The starting design was an antibody Fv modelled against an anti-sigma factor from Bacteroidota, or possibly one domain of it. All structures and effects described here were computed, not measured.

Target sequence: MEHIIRTRFIYTAGLFLSLALAFSSCATKHRFTTSPVVPAAEGSVKVKKDNNSNYSIGLKVKRLADSKRLSPPRDMYIVWMETADNGIKNIGRLNTSSGFLSKTLKSSLNTVSTFRPTGFFITGENEAGLAYPSGFVVLRTDSF

Starting design: VH: QITLKESGPTLVKPTQTLTLTCTVSGFSLANYVVHWIRQPPGKALEWLGVIVNDDKKYYNAAFMSRLTITKDNSKNQVVLTMNNMDPVDTATYYCARGYSGHITFSYWGQGTLVTVSS VL: DIQMTQSPSSLSASVGDRVTITCKASQDIAVNLAWYQQKPGKAPKLLIYDAFRRDTGVPDRFSGSGYGTDFTFTISSLQPEDIATYFCQQNFDRPWTFGQGTKLEIK

The predicted pose of the binder on its target:
Amino acid sequence: MEHIIRTRFIYTAGLFLSLALAFSSCATKHRFTTSPVVPAAEGSVKVKKDNNSNYSIGLKVKRLADSKRLSPPRDMYIVWMETADNGIKNIGRLNTSSGFLSKTLKSSLNTVSTFRPTGFFITGENEAGLAYPSGFVVLRTDSF
Amino acid sequence: QITLKESGPTLVKPTQTLTLTCTVSGFSLANYVVHWIRQPPGKALEWLGVIVNDDKKYYNAAFMSRLTITKDNSKNQVVLTMNNMDPVDTATYYCARGYSGHITFSYWGQGTLVTVSS
Amino acid sequence: DIQMTQSPSSLSASVGDRVTITCKASQDIAVNLAWYQQKPGKAPKLLIYDAFRRDTGVPDRFSGSGYGTDFTFTISSLQPEDIATYFCQQNFDRPWTFGQGTKLEIK
């Protein structure tokens, strides 16, 4: 009985450590630099290359004010991905939410790209589906 | 290595049509846009316009009645055509590319001086 | 069109001096402002974008600040190779417009 219980615990702990190591070795996190446009906002982009040479992208920002509260106001936030030789890509609008009980605004975007990212920036825009930015930058990562 | 180079006539007579070609290398015109900008001697730069694709062209309203910008992605060329040239159009003409294709002009051609005189 | 007004139009300073150039937009442009250096007979060179961010390879002595309508460009310690015309550019709304420039000379 004791022998079997110790064996299952060791196996479970080993599996957890293996998952943790795989997770930390597969993804790179890039922070947005502080911006006077949205000085309270904090955020990052996680980039993970998969086995098919696709890039999984997870972007999160906290305390990003509603785009209509920008000076001047804008209708939406659009996320742009920079690439080495394939231009900049509109990878979508941010989804912003706050819970009834939580005052912290959270904005996120999750997507997959066949191109390797070299940077990210977010603009305030009045039009969706833009081929290139026309508004102003609110957040930007350093180039990587 | 990213380069842009303007080519075309350096002397044009009043009323004639100017045609300038920007030849690019080190990037694809399918992925990046090129702007035309000019600088009259001793004066501020003036943005002329940009072509994104056949359905998205943006011209400075001050010039749009006589300005056409086209591109040929396979030839790596962006072409500026400006009709009815006048001596006040004497300027150095630049083609330029934004960082990752838009917001600020981080790559410039060397420029070509176009003189408009009889 | 958004007008960009620079001050001063020309400036003489000594090596090692702090140089300050201002740019005023005719409307709120947030941080959509760039600064360029242009040497005689050369194309402009981007120094500052997003009002405060140095372009890659630009020396630390160059800096920018401002928000809305009033912007400042600073060279903290003037060097001999900094002889040029400096100008701002807004990229908030088309047409993109440029300041008339500040010609910087060294005594």

Residues are numbered sequentially along each chain, not by an antibody scheme. The light chain covered a nonpolar patch formed by target P36, V37, P72 and F136, and light-chain D50 made a salt bridge with target R140. The heavy chain lay against the target's D85–G87 loop and Y132.

The first variant carried light-chain D28Q in CDR-L1, where the aspartate had hydrogen-bonded to target S71. The mutation left the antibody a stronger predicted binder, and this became the current lead. The glutamine bonded to both the side chain and backbone of target S71 and rested against P72, probably thanks to its longer reach.

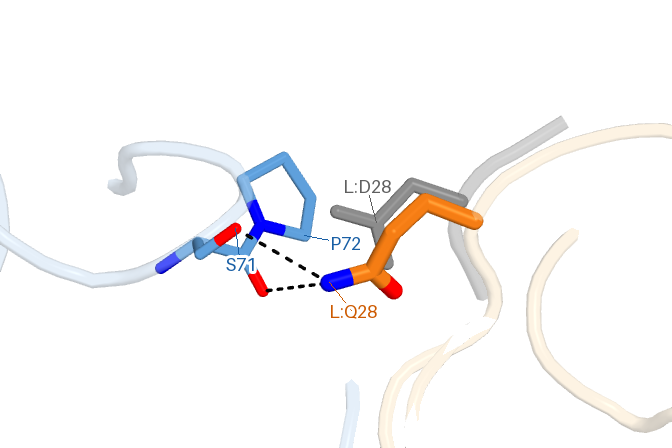
Light-chain D28Q beside target S71 and P72, with the old side chain gray, the new one orange and target residues blue. Throughout, dashed lines are the polar contacts of just the one model drawn; a bond that most other predictions lack is treated as absent in the text.

Heavy-chain N31H/V33P altered two CDR-H1 residues that had touched target N86 and Y132, respectively. Predicted binding held, and the pair was not kept. Both contacts survived and the histidine added a hydrogen bond to target N86, but light-chain Q28 lost its bonds to target S71, perhaps offsetting that gain.

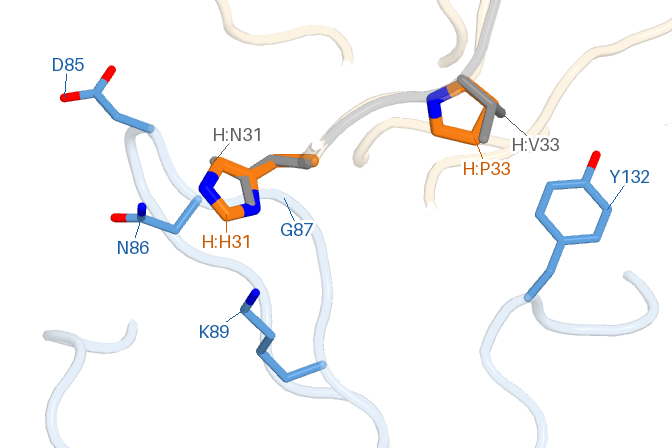
Heavy-chain N31H/V33P with target N86 and Y132.

Heavy-chain N53H, at a CDR-H2 position without a stable contact, was paired with light-chain N32S in CDR-L1, where the asparagine had touched target F136 and bonded to the G135 backbone. The modelled association seemed to improve, and both mutations entered the current lead. The serine kept the backbone bond, the histidine grazed target A131 and Y132, and heavy-chain H35 gained a hydrogen bond to target Y132. Neither mutation could be credited alone.

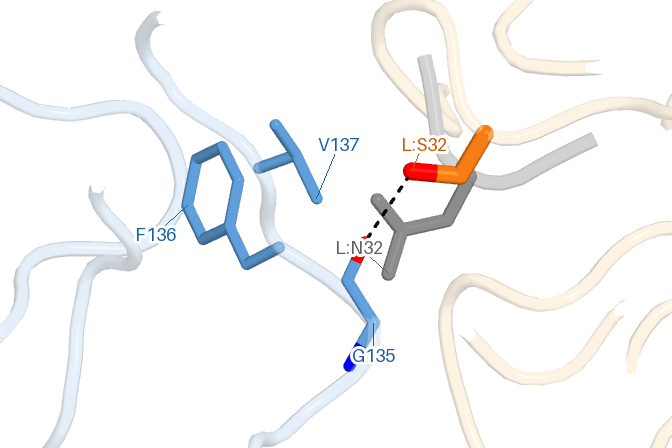
Light-chain N32S with target G135, F136 and V137.

Heavy-chain H53I then replaced the histidine that grazed target A131 and Y132. The computed hold on the target was neither tighter nor looser, so the histidine stayed. The isoleucine found no lasting contact and the bond from heavy-chain H35 disappeared, suggesting that neither the histidine nor that bond was essential.

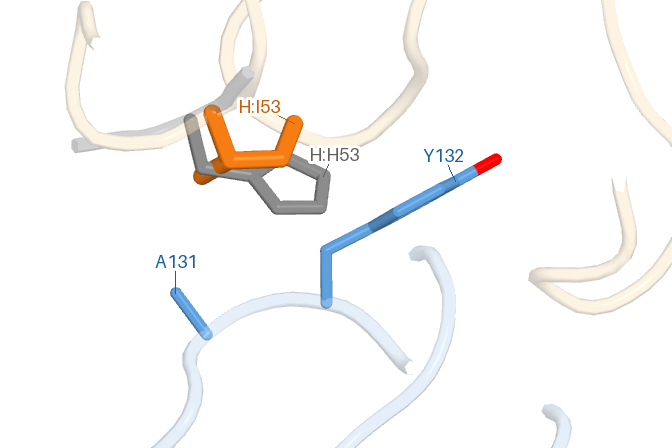
Heavy-chain H53I with target A131 and Y132.

Light-chain A30E/D50I changed the CDR-L1 alanine resting on target F136 and the CDR-L2 aspartate paired with target R140. In the prediction, this mutant looked like a large step backward and was discarded. It could not be placed reliably on the target, so its contacts offered no explanation. A charge beside the nonpolar patch, removal of the salt bridge, or both may have been responsible.

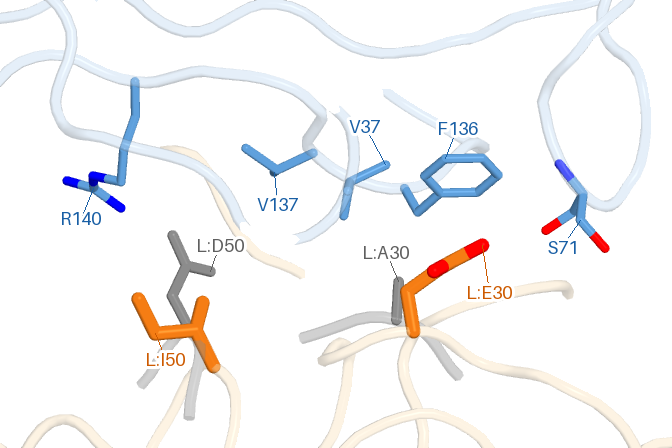
Light-chain A30E/D50I with target V37, F136 and R140.

Heavy-chain S100L replaced a CDR-H3 serine lying against target E82. Per the model, it probably left recognition intact, and the current lead stood. The leucine met the same glutamate, whose charge presumably offered little to a larger nonpolar group.

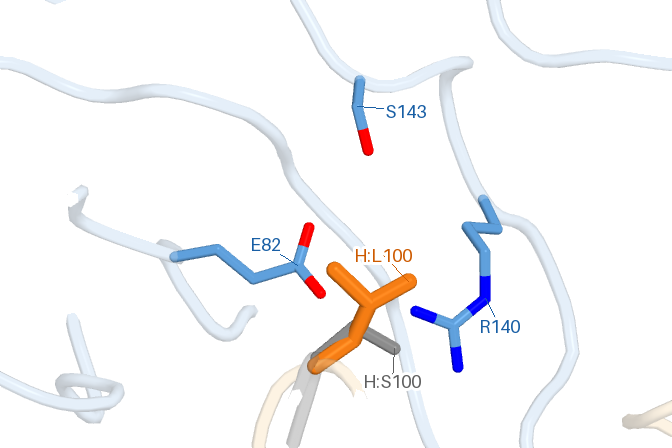
Heavy-chain S100L with target E82, R140 and S143.

Light-chain A30L/F92P altered the alanine on target F136 and the CDR-L3 phenylalanine spanning target P72 and F136. The pair left the antibody a weaker predicted binder and was dropped. The leucine added a contact with target V37, and light-chain D93 gained a salt bridge to target R74, but the proline reached only target F136. Losing the ring or constraining the loop may have outweighed the gains.

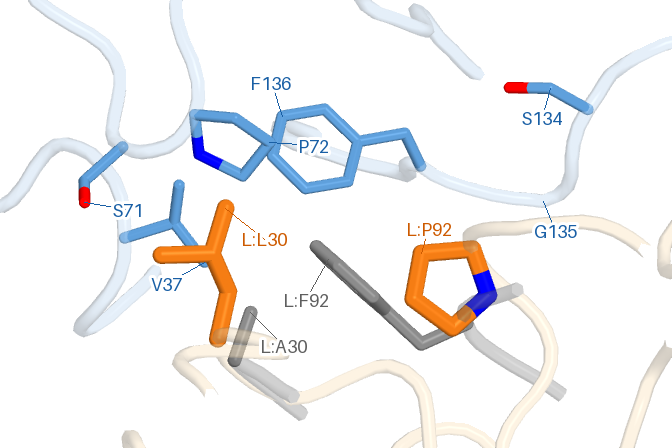
Light-chain A30L/F92P with target V37, P72 and F136.

In light-chain S32W/R53Y, the outgoing serine had bonded to the target G135 backbone. The outgoing CDR-L2 arginine had bonded to target T33 and the R140 backbone, lain against R140 despite their like charges, and formed a salt bridge with D142. Predicted binding worsened sharply, and the variant was set aside. No reliable binding geometry emerged, leaving crowding by the tryptophan and loss of the arginine's polar network as conjectures.

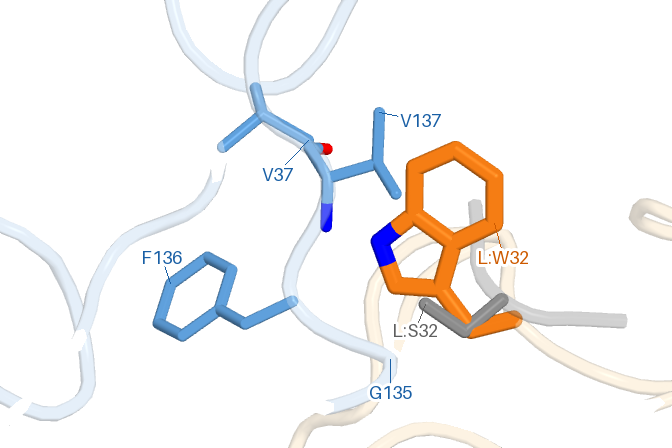
Light-chain S32W with target V37, G135, F136 and V137.

Heavy-chain N31H was next tried alone, replacing the asparagine against target N86. The modelled association seemed to hold, and the mutation was not adopted. The histidine again bonded to target N86, while heavy-chain H35 lost its bond to target Y132. In neither setting had the extra bond brought a net benefit.

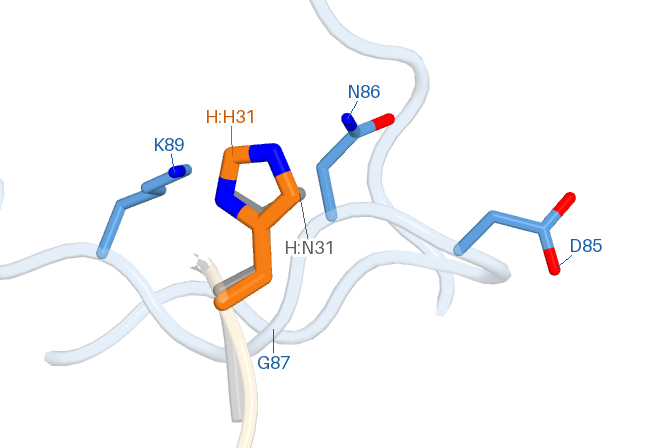
Heavy-chain N31H with target D85, N86, G87 and K89.

Light-chain S32N/F92S restored asparagine in place of the serine bonded to target G135 and removed the ring lying on target P72 and F136. The computed hold was looser, so the current lead remained. The asparagine touched target F136 and bonded to the V137 backbone, while the new serine only brushed target R74, S134 and F136. Light-chain D93 again paired with target R74, apparently without compensating for the lost nonpolar contact.

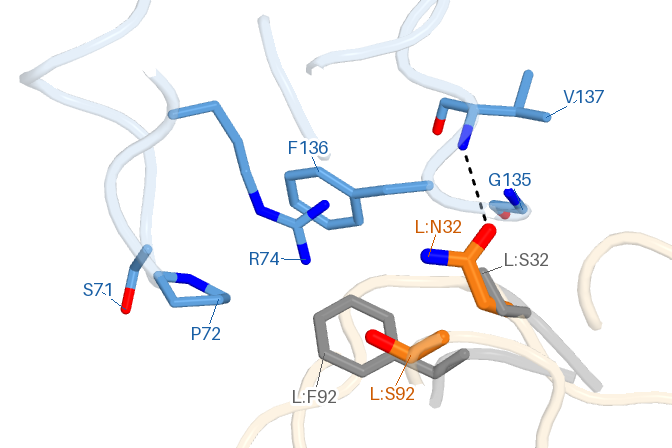
Light-chain S32N/F92S with target P72, R74, F136 and V137.

Heavy-chain N31D/Y32K changed the asparagine on target N86 and the adjacent tyrosine, which had lain against target D85 and G87 and bonded to the A84 and G87 backbones. As modelled, the mutant looked like a major setback and was rejected. The aspartate only skimmed the loop, and the lysine made no stable contact. Loss of the tyrosine's fit was a plausible cause, although repulsion between the aspartate and target D85 could have contributed.

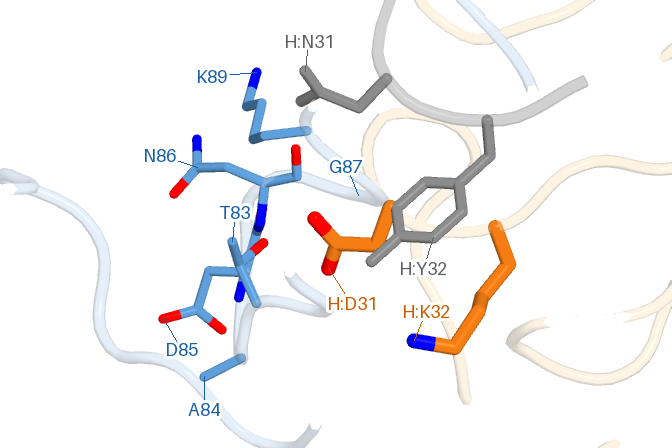
Heavy-chain N31D/Y32K with the target's T83–G87 loop and K89.

Light-chain A30V/V31I enlarged two CDR-L1 residues, the alanine on target F136 and the valine on target P36 and V37. Per the model, the pair probably enhanced recognition, and it joined the current lead. The new valine touched both target V37 and F136, while the isoleucine retained only V37. Slightly more nonpolar bulk may have filled the patch better, though the two contributions were not separated. The bond from heavy-chain H35 to target Y132 was lost, again appearing dispensable.

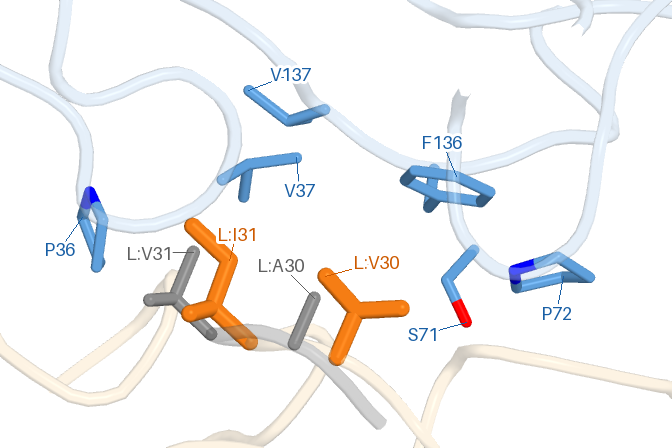
Light-chain A30V/V31I with target P36, V37 and F136.

Heavy-chain Y32R/I103L replaced the tyrosine on target A84, D85 and G87, together with a CDR-H3 isoleucine that lacked a consistent contact. The mutations left a far weaker predicted binder and were not retained. The arginine bonded to the target T83 and A84 backbones and touched G87, and the leucine reached target Y132, but light-chain R53 lost its bond to the target R140 backbone. Both variants lacking the tyrosine had fared badly, suggesting that a flexible cation could not replace its ring, although each carried a second mutation.

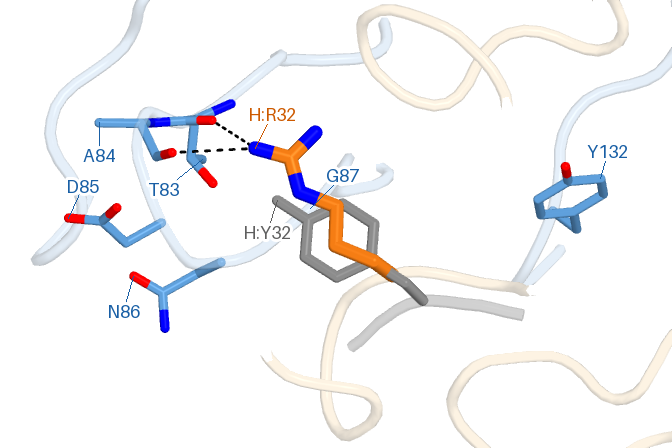
Heavy-chain Y32R with the target's T83–G87 loop and Y132.

Heavy-chain G101V, at a CDR-H3 glycine grazing target I88 and Y132, accompanied light-chain F92M, at the ring on target P72 and F136. Predicted binding held, and the current lead was unchanged. The valine settled against target Y132, while heavy-chain S100 no longer packed against target E82. The methionine preserved both of the ring's contacts, unlike proline or serine, implying that nonpolar reach mattered more than aromaticity.

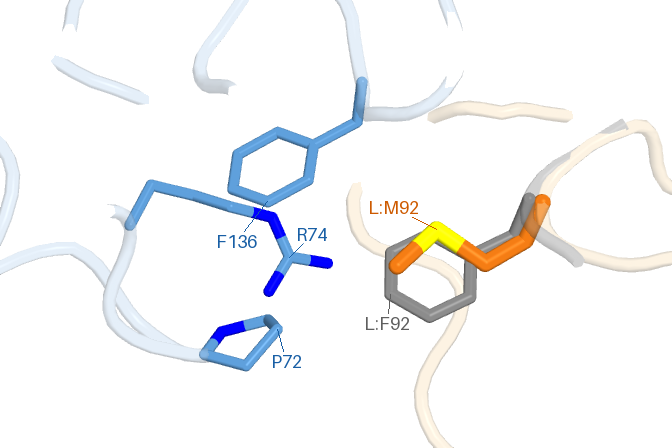
Light-chain F92M with target P72, R74 and F136.

Heavy-chain V52L and light-chain F52T altered a CDR-H2 valine on target Y132 and a CDR-L2 phenylalanine on target P36. The modelled association seemed unaffected, and neither mutation was carried forward. The leucine maintained its contact, whereas the threonine made no lasting one, suggesting that this phenylalanine contributed little.

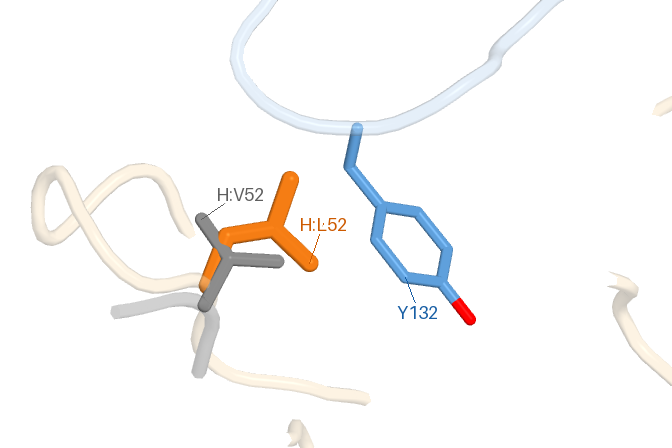
Heavy-chain V52L with target Y132.

The best design overall combined heavy-chain N53H with light-chain D28Q/A30V/V31I/N32S. It was predicted to bind far better than the starting design, through a confidently modelled interface.

Final design: VH: QITLKESGPTLVKPTQTLTLTCTVSGFSLANYVVHWIRQPPGKALEWLGVIVHDDKKYYNAAFMSRLTITKDNSKNQVVLTMNNMDPVDTATYYCARGYSGHITFSYWGQGTLVTVSS VL: DIQMTQSPSSLSASVGDRVTITCKASQQIVISLAWYQQKPGKAPKLLIYDAFRRDTGVPDRFSGSGYGTDFTFTISSLQPEDIATYFCQQNFDRPWTFGQGTKLEIK

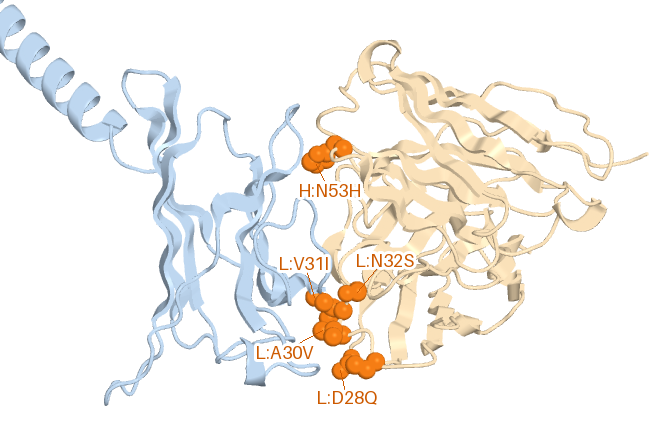
The final complex, with the target pale blue, the binder pale orange and side chains that differ from the start shown as orange spheres.

Taken together, the predictions favored nonpolar coverage of target V37, P72 and F136, with branched side chains at light-chain positions 30 and 31 and phenylalanine or methionine at 92. They also favored keeping light-chain D50 and R53 opposite target R140 and D142, and heavy-chain Y32 on the target's A84–G87 loop, although all these preferences were inferred from paired mutations. Glutamine at light-chain position 28 helped on its own, and serine at 32 arrived in a favorable pair, but neither was among the final design's steady contacts. Heavy-chain positions 31, 33, 52, 53, 100 and 101 and light-chain position 52 each accepted a substitution without net gain. The changes to avoid, on this computed evidence, were charge beside the nonpolar patch, great bulk at light-chain position 32, proline or serine at light-chain position 92, and removal of heavy-chain Y32 or the light chain's salt bridges.